Engineer: A phenylalanine near the start of the target chain stands out at this site, offering an aromatic ring for a binder to cover. The target is an ArnR1-like winged helix-turn-helix domain-containing protein from Spirosoma, possibly just one domain of it.

Its sequence is: MIITFAQYSILMATQRCATFSQVEQQTSFDRMMIDYYIMGLLNIGLLKASDENANETTCYELTDLGENYIDDYERANPDLIIKRFVS

The starting design, a 92-residue minibinder, is: SKVEELVEEIDRKIEESIKLAEEIKELSGSSKVKDMVDAQAEFTEEFVEIVLALPLSDEERIKVFKQVSALLQALIDQLKRRLEKLEREAAQ

Computed backbone of the complex, before any changes:
Amino acid sequence: MIITFAQYSILMATQRCATFSQVEQQTSFDRMMIDYYIMGLLNIGLLKASDENANETTCYELTDLGENYIDDYERANPDLIIKRFVS
Amino acid sequence: SKVEELVEEIDRKIEESIKLAEEIKELSGSSKVKDMVDAQAEFTEEFVEIVLALPLSDEERIKVFKQVSALLQALIDQLKRRLEKLEREAAQ
């Protein structure tokens, strides 16, 4: 399966546990668009919801599979990448 | 209507992204960018249909479609940069 430009953008926004509002802020995508993409990414196992960990505000973070798909995207599209941030 | 104008703008940006991806494929010999662009185009067309079918106001549709257009523009800008790099490499 190939991930799209928009899916990649959302996955990059969730490199650390990110709330819906943080994803909206980092991608600048509309809320309806983010909701649609996140549901799909959860269903195929590239993201996981951290309600199980925090109990207050849902945040989303990459699974191991999500990390692999990001790596594959960047190998396939070397000039279409978003800079990774370590913080 | 404004909604129709934005859908037409989105369609034009989809076509432009596909055209740029074809040029990248021809110069690079790889279909990987083209495959990603085609998948994004198909998803975008489906999403537009969903938004049009939902019981939304024109203002709500306009807000969403402006963001779809901006996403496609960001993709186009990146494809143009990739294409320019390939064209410079081919000219050496």

Analyst: That ring is the target's Phe5. Every structure and outcome we discuss is a computed prediction, with nothing measured. Each step is compared with the reference, the best design so far, which is initially the starting sequence.

Engineer: What does L71V do, in the binder's third helix?

Analyst: Predicted binding is reduced. Valine is shorter than leucine and less suited to a helix, which may matter. Neither version has a reliable placement on the target, however, so contacts cannot explain the result.

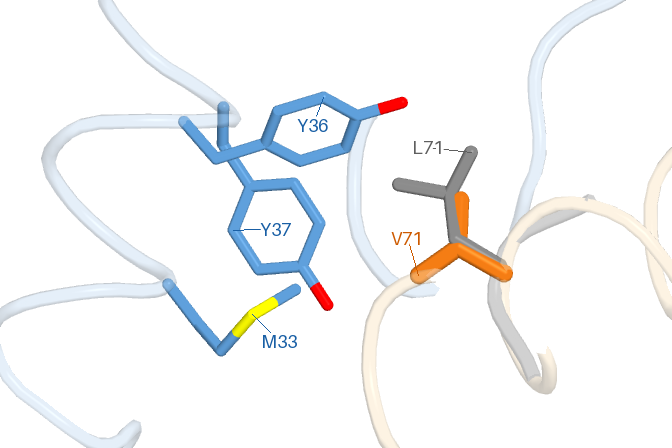
L71V near target Met33, Tyr36 and Tyr37, with the old binder laid onto the new pose, the old side chain gray, the new one orange and target residues blue. Only one of the repeated predictions is pictured each time, with dashes for its possible hydrogen bonds; the text counts only contacts that most of the models share.

Engineer: How about M36S+Q67Y+L79Y, spanning the second and third helices?

Analyst: The predicted effect is negative. A small polar serine replaces methionine in helix two, and helix three acquires bulky tyrosines. The binding arrangement remains uncertain, and no single swap can be blamed.

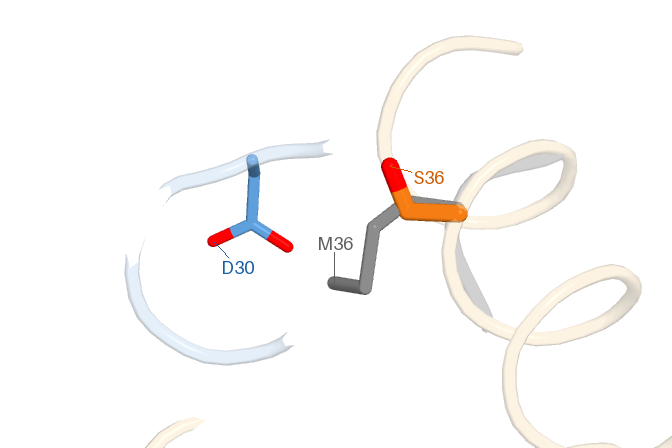
M36S and target Asp30, with the old binder laid onto the new pose.

Engineer: And F47E, in helix two?

Analyst: It is expected to hurt. An aromatic ring gives way to a negative charge, so the binder may lose useful nonpolar surface, though there is no trustworthy pose to confirm that.

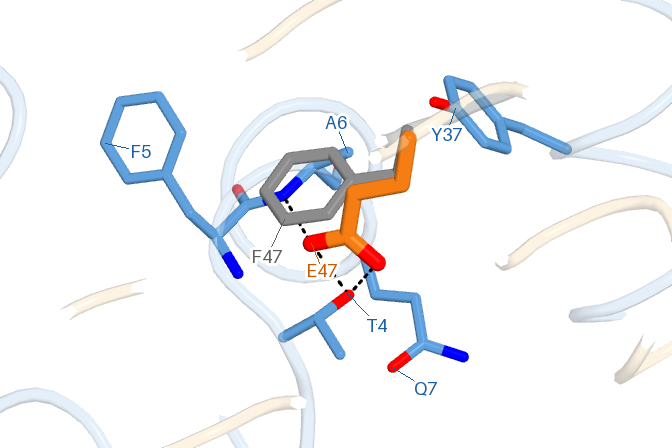
F47E with target Thr4, Phe5, Ala6, Gln7 and Tyr37, the old binder overlaid on the new pose.

Engineer: What happens with Q40T, on the same helix?

Analyst: Predicted affinity decreases. Threonine can still form hydrogen bonds but lacks glutamine's reach. That is only a possible cause, since neither design docks convincingly.

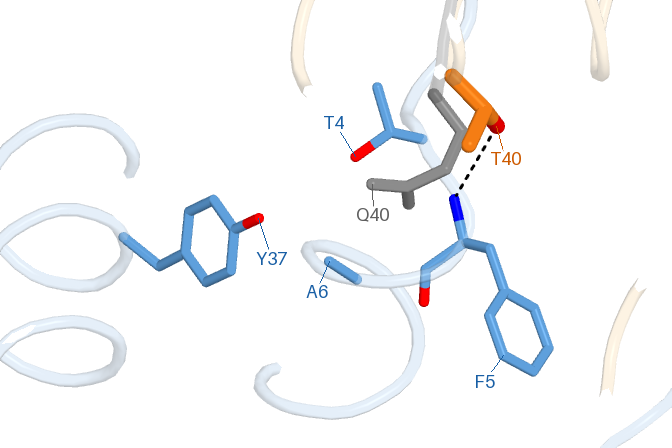
Q40T beside target Thr4, Phe5, Ala6 and Tyr37.

Engineer: L79F puts a ring on helix three. How does it fare?

Analyst: This swap is expected to reduce affinity. The side chain stays hydrophobic while becoming larger and flatter. With the complex still poorly defined, the reason is unclear.

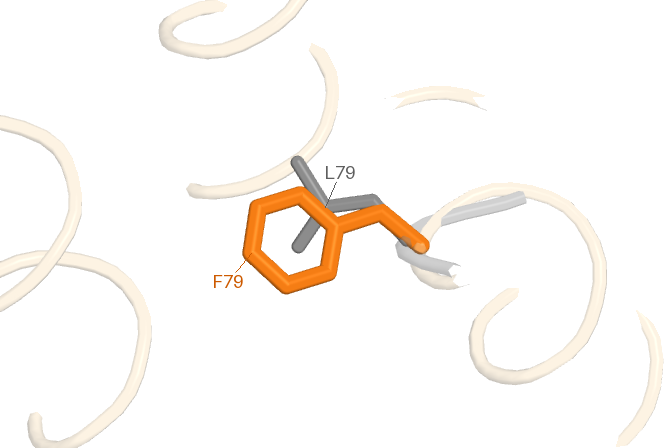
L79F, with the old binder laid onto the new pose and no target residue near enough to draw.

Engineer: What about Q78F, next door?

Analyst: The predicted effect is negative here too. Trading a flexible polar amide for a hydrophobic ring leaves the binder's placement unresolved, so there are no contacts to interpret.

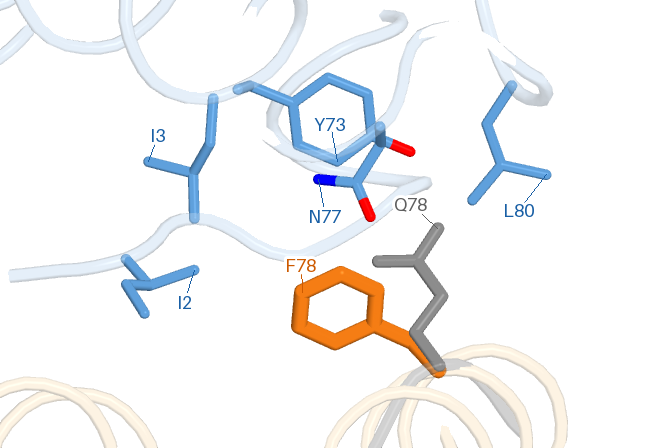
Q78F with target Ile2, Ile3, Tyr73, Asn77 and Leu80, the old binder overlaid on the new pose.

Engineer: And R82Y, a turn farther along?

Analyst: Predicted binding is reduced. Tyrosine removes arginine's positive charge and long, flexible reach, but neither model is dependable enough to say what that costs at the interface. The starting design remains the reference.

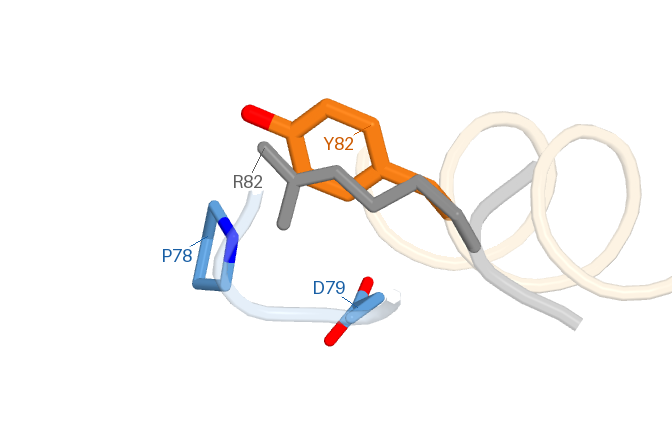
R82Y beside target Pro78 and Asp79.

Engineer: What does V33T do, in helix two?

Analyst: Predicted affinity increases greatly, and this becomes the reference. The binder now has a well-defined pose, in which its Thr33 forms a hydrogen bond with target Asn77. Threonine has nearly the shape of valine, with a hydroxyl replacing a methyl group. The likely explanation is that this hydroxyl gives the asparagine's amide a polar partner without needing extra room, helping to fix the helix in place.

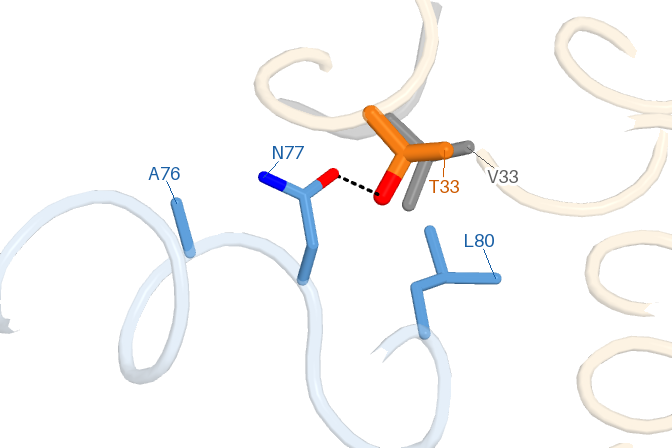
V33T with target Ala76, Asn77 and Leu80.

Engineer: With Thr33 carried forward, how does L71Y in helix three compare?

Analyst: Predicted binding is essentially unchanged, so the reference keeps Leu71. That leucine nestles among target Phe5, Ala6, Phe29 and Met33. Tyrosine retains Phe29 and Met33, gives up Phe5 and Ala6, and makes a hydrogen bond to target Tyr37. The new bond may roughly offset the lost packing. Together with the earlier valine result, this suggests that the position needs some reach.

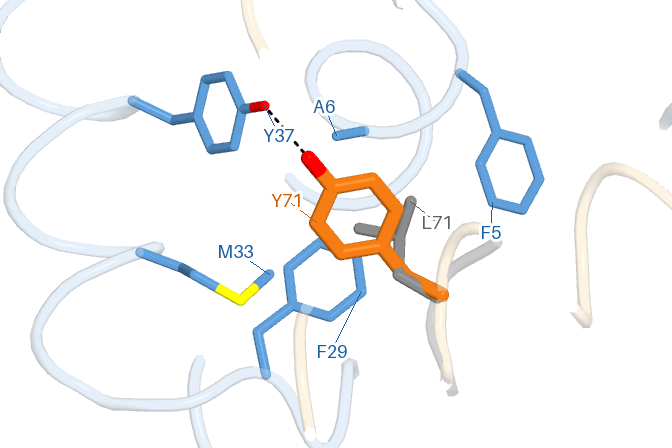
L71Y among target Phe5, Ala6, Phe29, Met33 and Tyr37.

Engineer: What about T33I, back in helix two?

Analyst: It is expected to hurt badly. The bond from binder Thr33 to target Asn77 is no longer possible, and the binder loses its well-defined placement. Isoleucine, like valine, is branched near the backbone but has no hydroxyl, which supports the inference that the polar group matters. Thr33 stays.

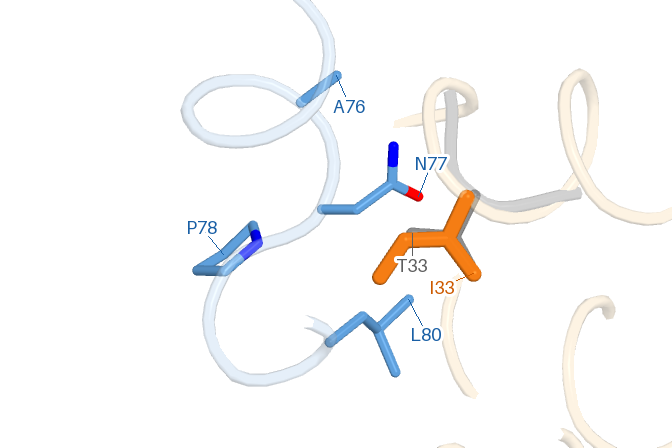
T33I with target Ala76, Asn77, Pro78 and Leu80, the variant laid onto the earlier design's pose.

Engineer: And V68F, in helix three?

Analyst: Predicted affinity decreases, and Val68 is retained. The valine only grazes target Met33, whereas phenylalanine lies against both Met33 and Tyr37. Binder Phe43 also gains contact with target Thr4. Meanwhile, binder Gln40 loses its hydrogen bond to target Tyr37, and binder Phe47 comes away from target Met32. The larger ring seems to make its own contacts at the expense of the surrounding fit.

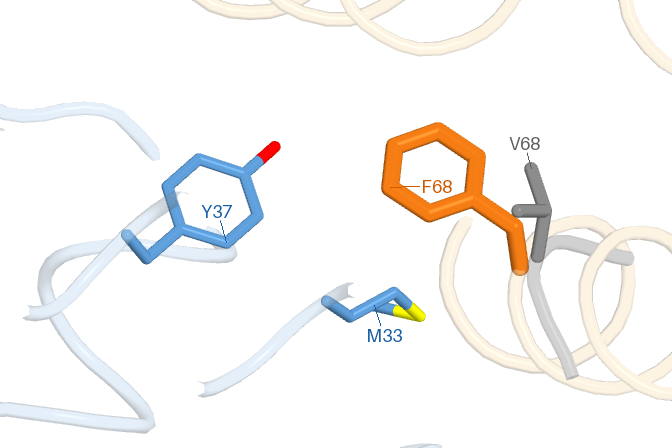
V68F beside target Met33 and Tyr37.

Engineer: How does A39I+F43E+K63R fare, with two swaps in helix two and one in helix three?

Analyst: Predicted binding is improved, and all three enter the reference. Binder Ala39 hardly reaches target Ile2 and Thr4, while isoleucine rests against both. Binder Phe43 lies against target Tyr36 and Tyr37; glutamate instead packs against target Thr4 and forms hydrogen bonds with Thr4 and Gln7. Binder position 63 only brushes target Asp30, as either lysine or arginine. Elsewhere, binder Asp35 and Met36 pick up contact with target Ile2.

A closer fit to the start of the target chain plausibly explains the gain, with more nonpolar surface against Ile2 and a carboxylate accepting bonds from polar side chains. This step alone cannot divide the credit.

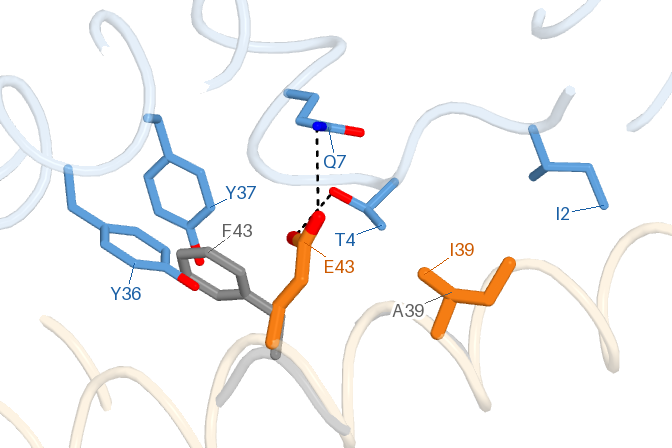
F43E and A39I with target Ile2, Thr4, Gln7, Tyr36 and Tyr37.

Engineer: What comes of T33I+S69D+Q78V?

Analyst: The predicted effect is strongly negative, so none is kept. In helix two, binder Ile33 touches target Leu80 in place of threonine's hydrogen bond to Asn77. In helix three, position 69 makes no consistent target contact as serine or aspartate, and position 78 meets target Phe5 and Leu80 as glutamine or valine. Binder Arg82 also loses both its packing against target Pro78 and its hydrogen bond to that residue's backbone. T33I is the leading suspect, given its effect alone, but the others may contribute.

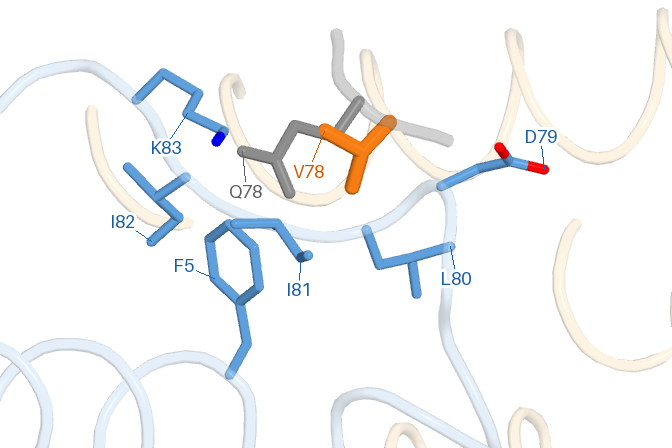
Q78V with target Phe5, Asp79, Leu80, Ile81, Ile82 and Lys83.

Engineer: And M36Y+V68L+L75A?

Analyst: Predicted affinity decreases sharply, and the reference stands. Before the swaps, binder Met36 in helix two contacts target Ile2, Thr4, Phe5 and Tyr73. From helix three, Val68 meets target Met33 and Leu75 meets Phe5. Afterward, the binder cannot be placed reliably. A rigid tyrosine may fit poorly where flexible methionine sits, and alanine may leave a gap beside Phe5, but these effects cannot be separated from each other or from the extra bulk at 68.

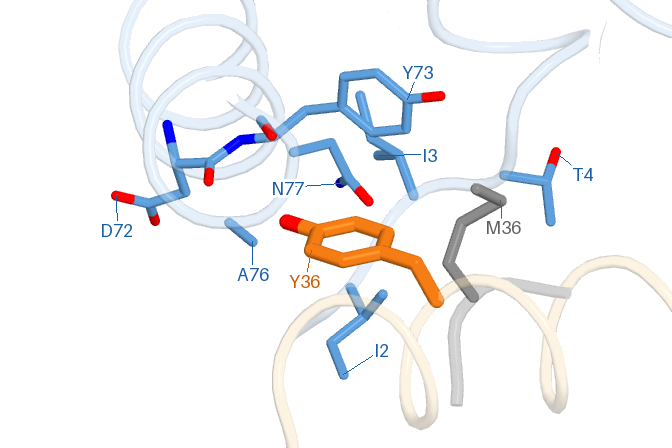
M36Y with target Ile2, Ile3, Thr4, Asp72, Tyr73, Ala76 and Asn77.

Engineer: What does K85I do, toward the end of helix three?

Analyst: The predicted effect is about neutral, and Lys85 stays. The lysine forms a salt bridge with target Asp79, while isoleucine simply rests against that residue. The charge pair may add little net benefit, as is common when water competes for both partners.

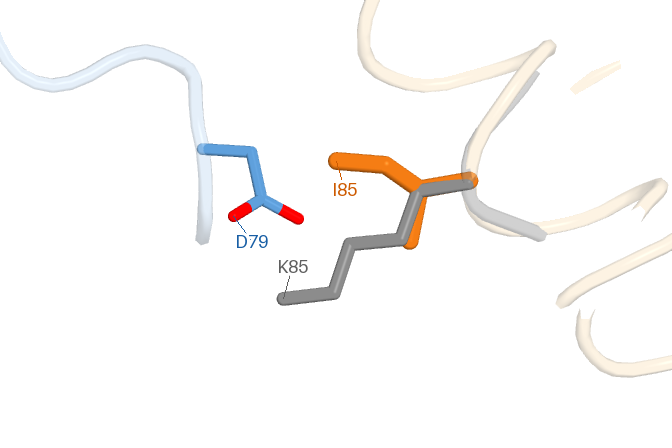
K85I beside target Asp79.

Engineer: How about Q67S, earlier in that helix?

Analyst: It is expected to enhance affinity, and it joins the reference. Binder Gln67 lies against target Asp30. Serine keeps that contact and adds a hydrogen bond to the Asp30 backbone. Loops often leave backbone groups available, and a short side chain probably suits a close approach to this one. Binder Glu46 loses its hydrogen bond to target Tyr36, apparently an affordable cost.

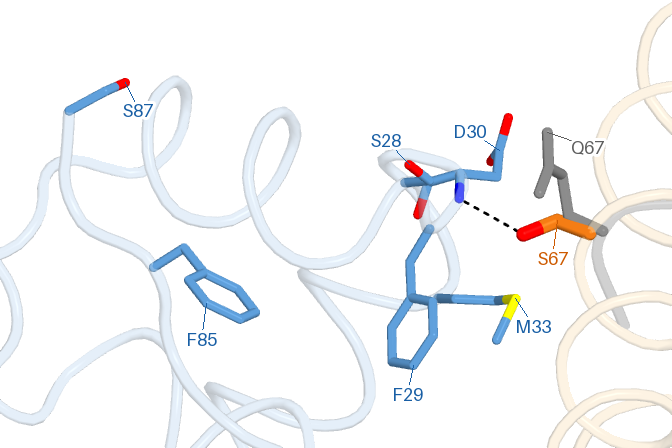
Q67S with target Ser28, Phe29, Asp30, Met33, Phe85 and Ser87.

Engineer: And R63K, a turn away?

Analyst: Predicted binding is about the same, so Arg63 remains. Both side chains form a salt bridge with target Asp30, and arginine's additional packing there seems to matter little. This hints that the earlier triple gain owes more to A39I, F43E or both, although the background now includes Ser67.

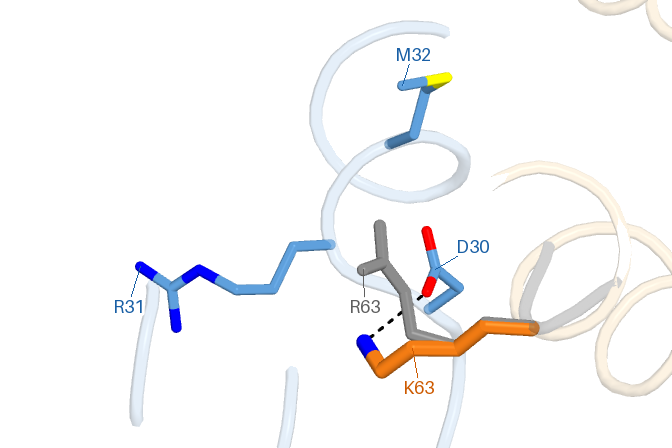
R63K beside target Asp30, Arg31 and Met32.

Engineer: Which design comes out best overall?

Analyst: The one carrying V33T+A39I+F43E+K63R+Q67S. Its predicted binding is greatly improved over the start, and its interface is modelled with confidence.

Its sequence is: SKVEELVEEIDRKIEESIKLAEEIKELSGSSKTKDMVDIQAEETEEFVEIVLALPLSDEERIRVFKSVSALLQALIDQLKRRLEKLEREAAQ

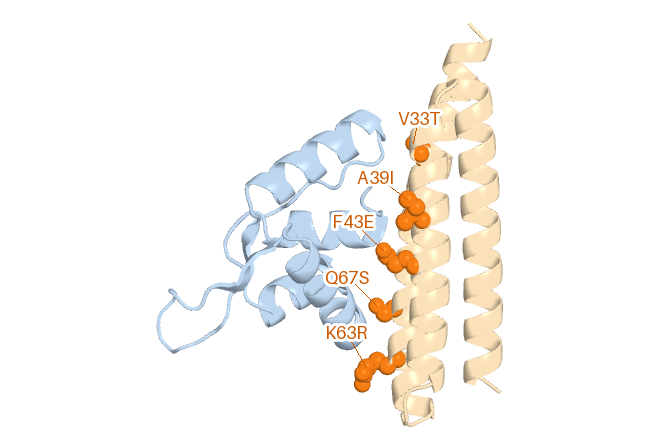
The whole final complex, with the target pale blue, the binder pale orange and side chains that differ from the start as orange spheres.

Engineer: So what does this target want from a binder?

Analyst: The predictions favor two helices that cover its hydrophobic patches and supply well-placed polar partners. Binder Met36, Leu71, Ala74, Leu75 and Gln78 surround target Phe5. Binder Phe47 spans target Met32, Met33 and Tyr36, supported by the binder's Ile50, Leu56, Val64 and Val68, while binder Leu79 meets target Leu80.

The clearest preference is for threonine at binder position 33, bonding to target Asn77. A small serine at 67 is favored against the backbone of target Asp30. Hydrophobic Ile39 and the hydrogen-bond acceptor Glu43 suit the region around target Thr4, though their support comes from a combined step. In the final model, binder Gln40 bonds to target Thr4 and the backbone of Phe5 and Ala6, and binder Arg82 bonds to the backbone of target Pro78, which argues for keeping both long polar side chains. There is more freedom at binder position 63, which accepts lysine or arginine, at 71, which accepts leucine or tyrosine, and at 85, which accepts lysine or isoleucine.

The predictions disfavor a nonpolar side chain at 33, phenylalanine at 68, and enlarging 36 and 68 while trimming 75. With less certainty, because those poses are unresolved, they also disfavor shortening 40 or 71, placing a negative charge at 47, and adding aromatic rings at 78, 79 or 82.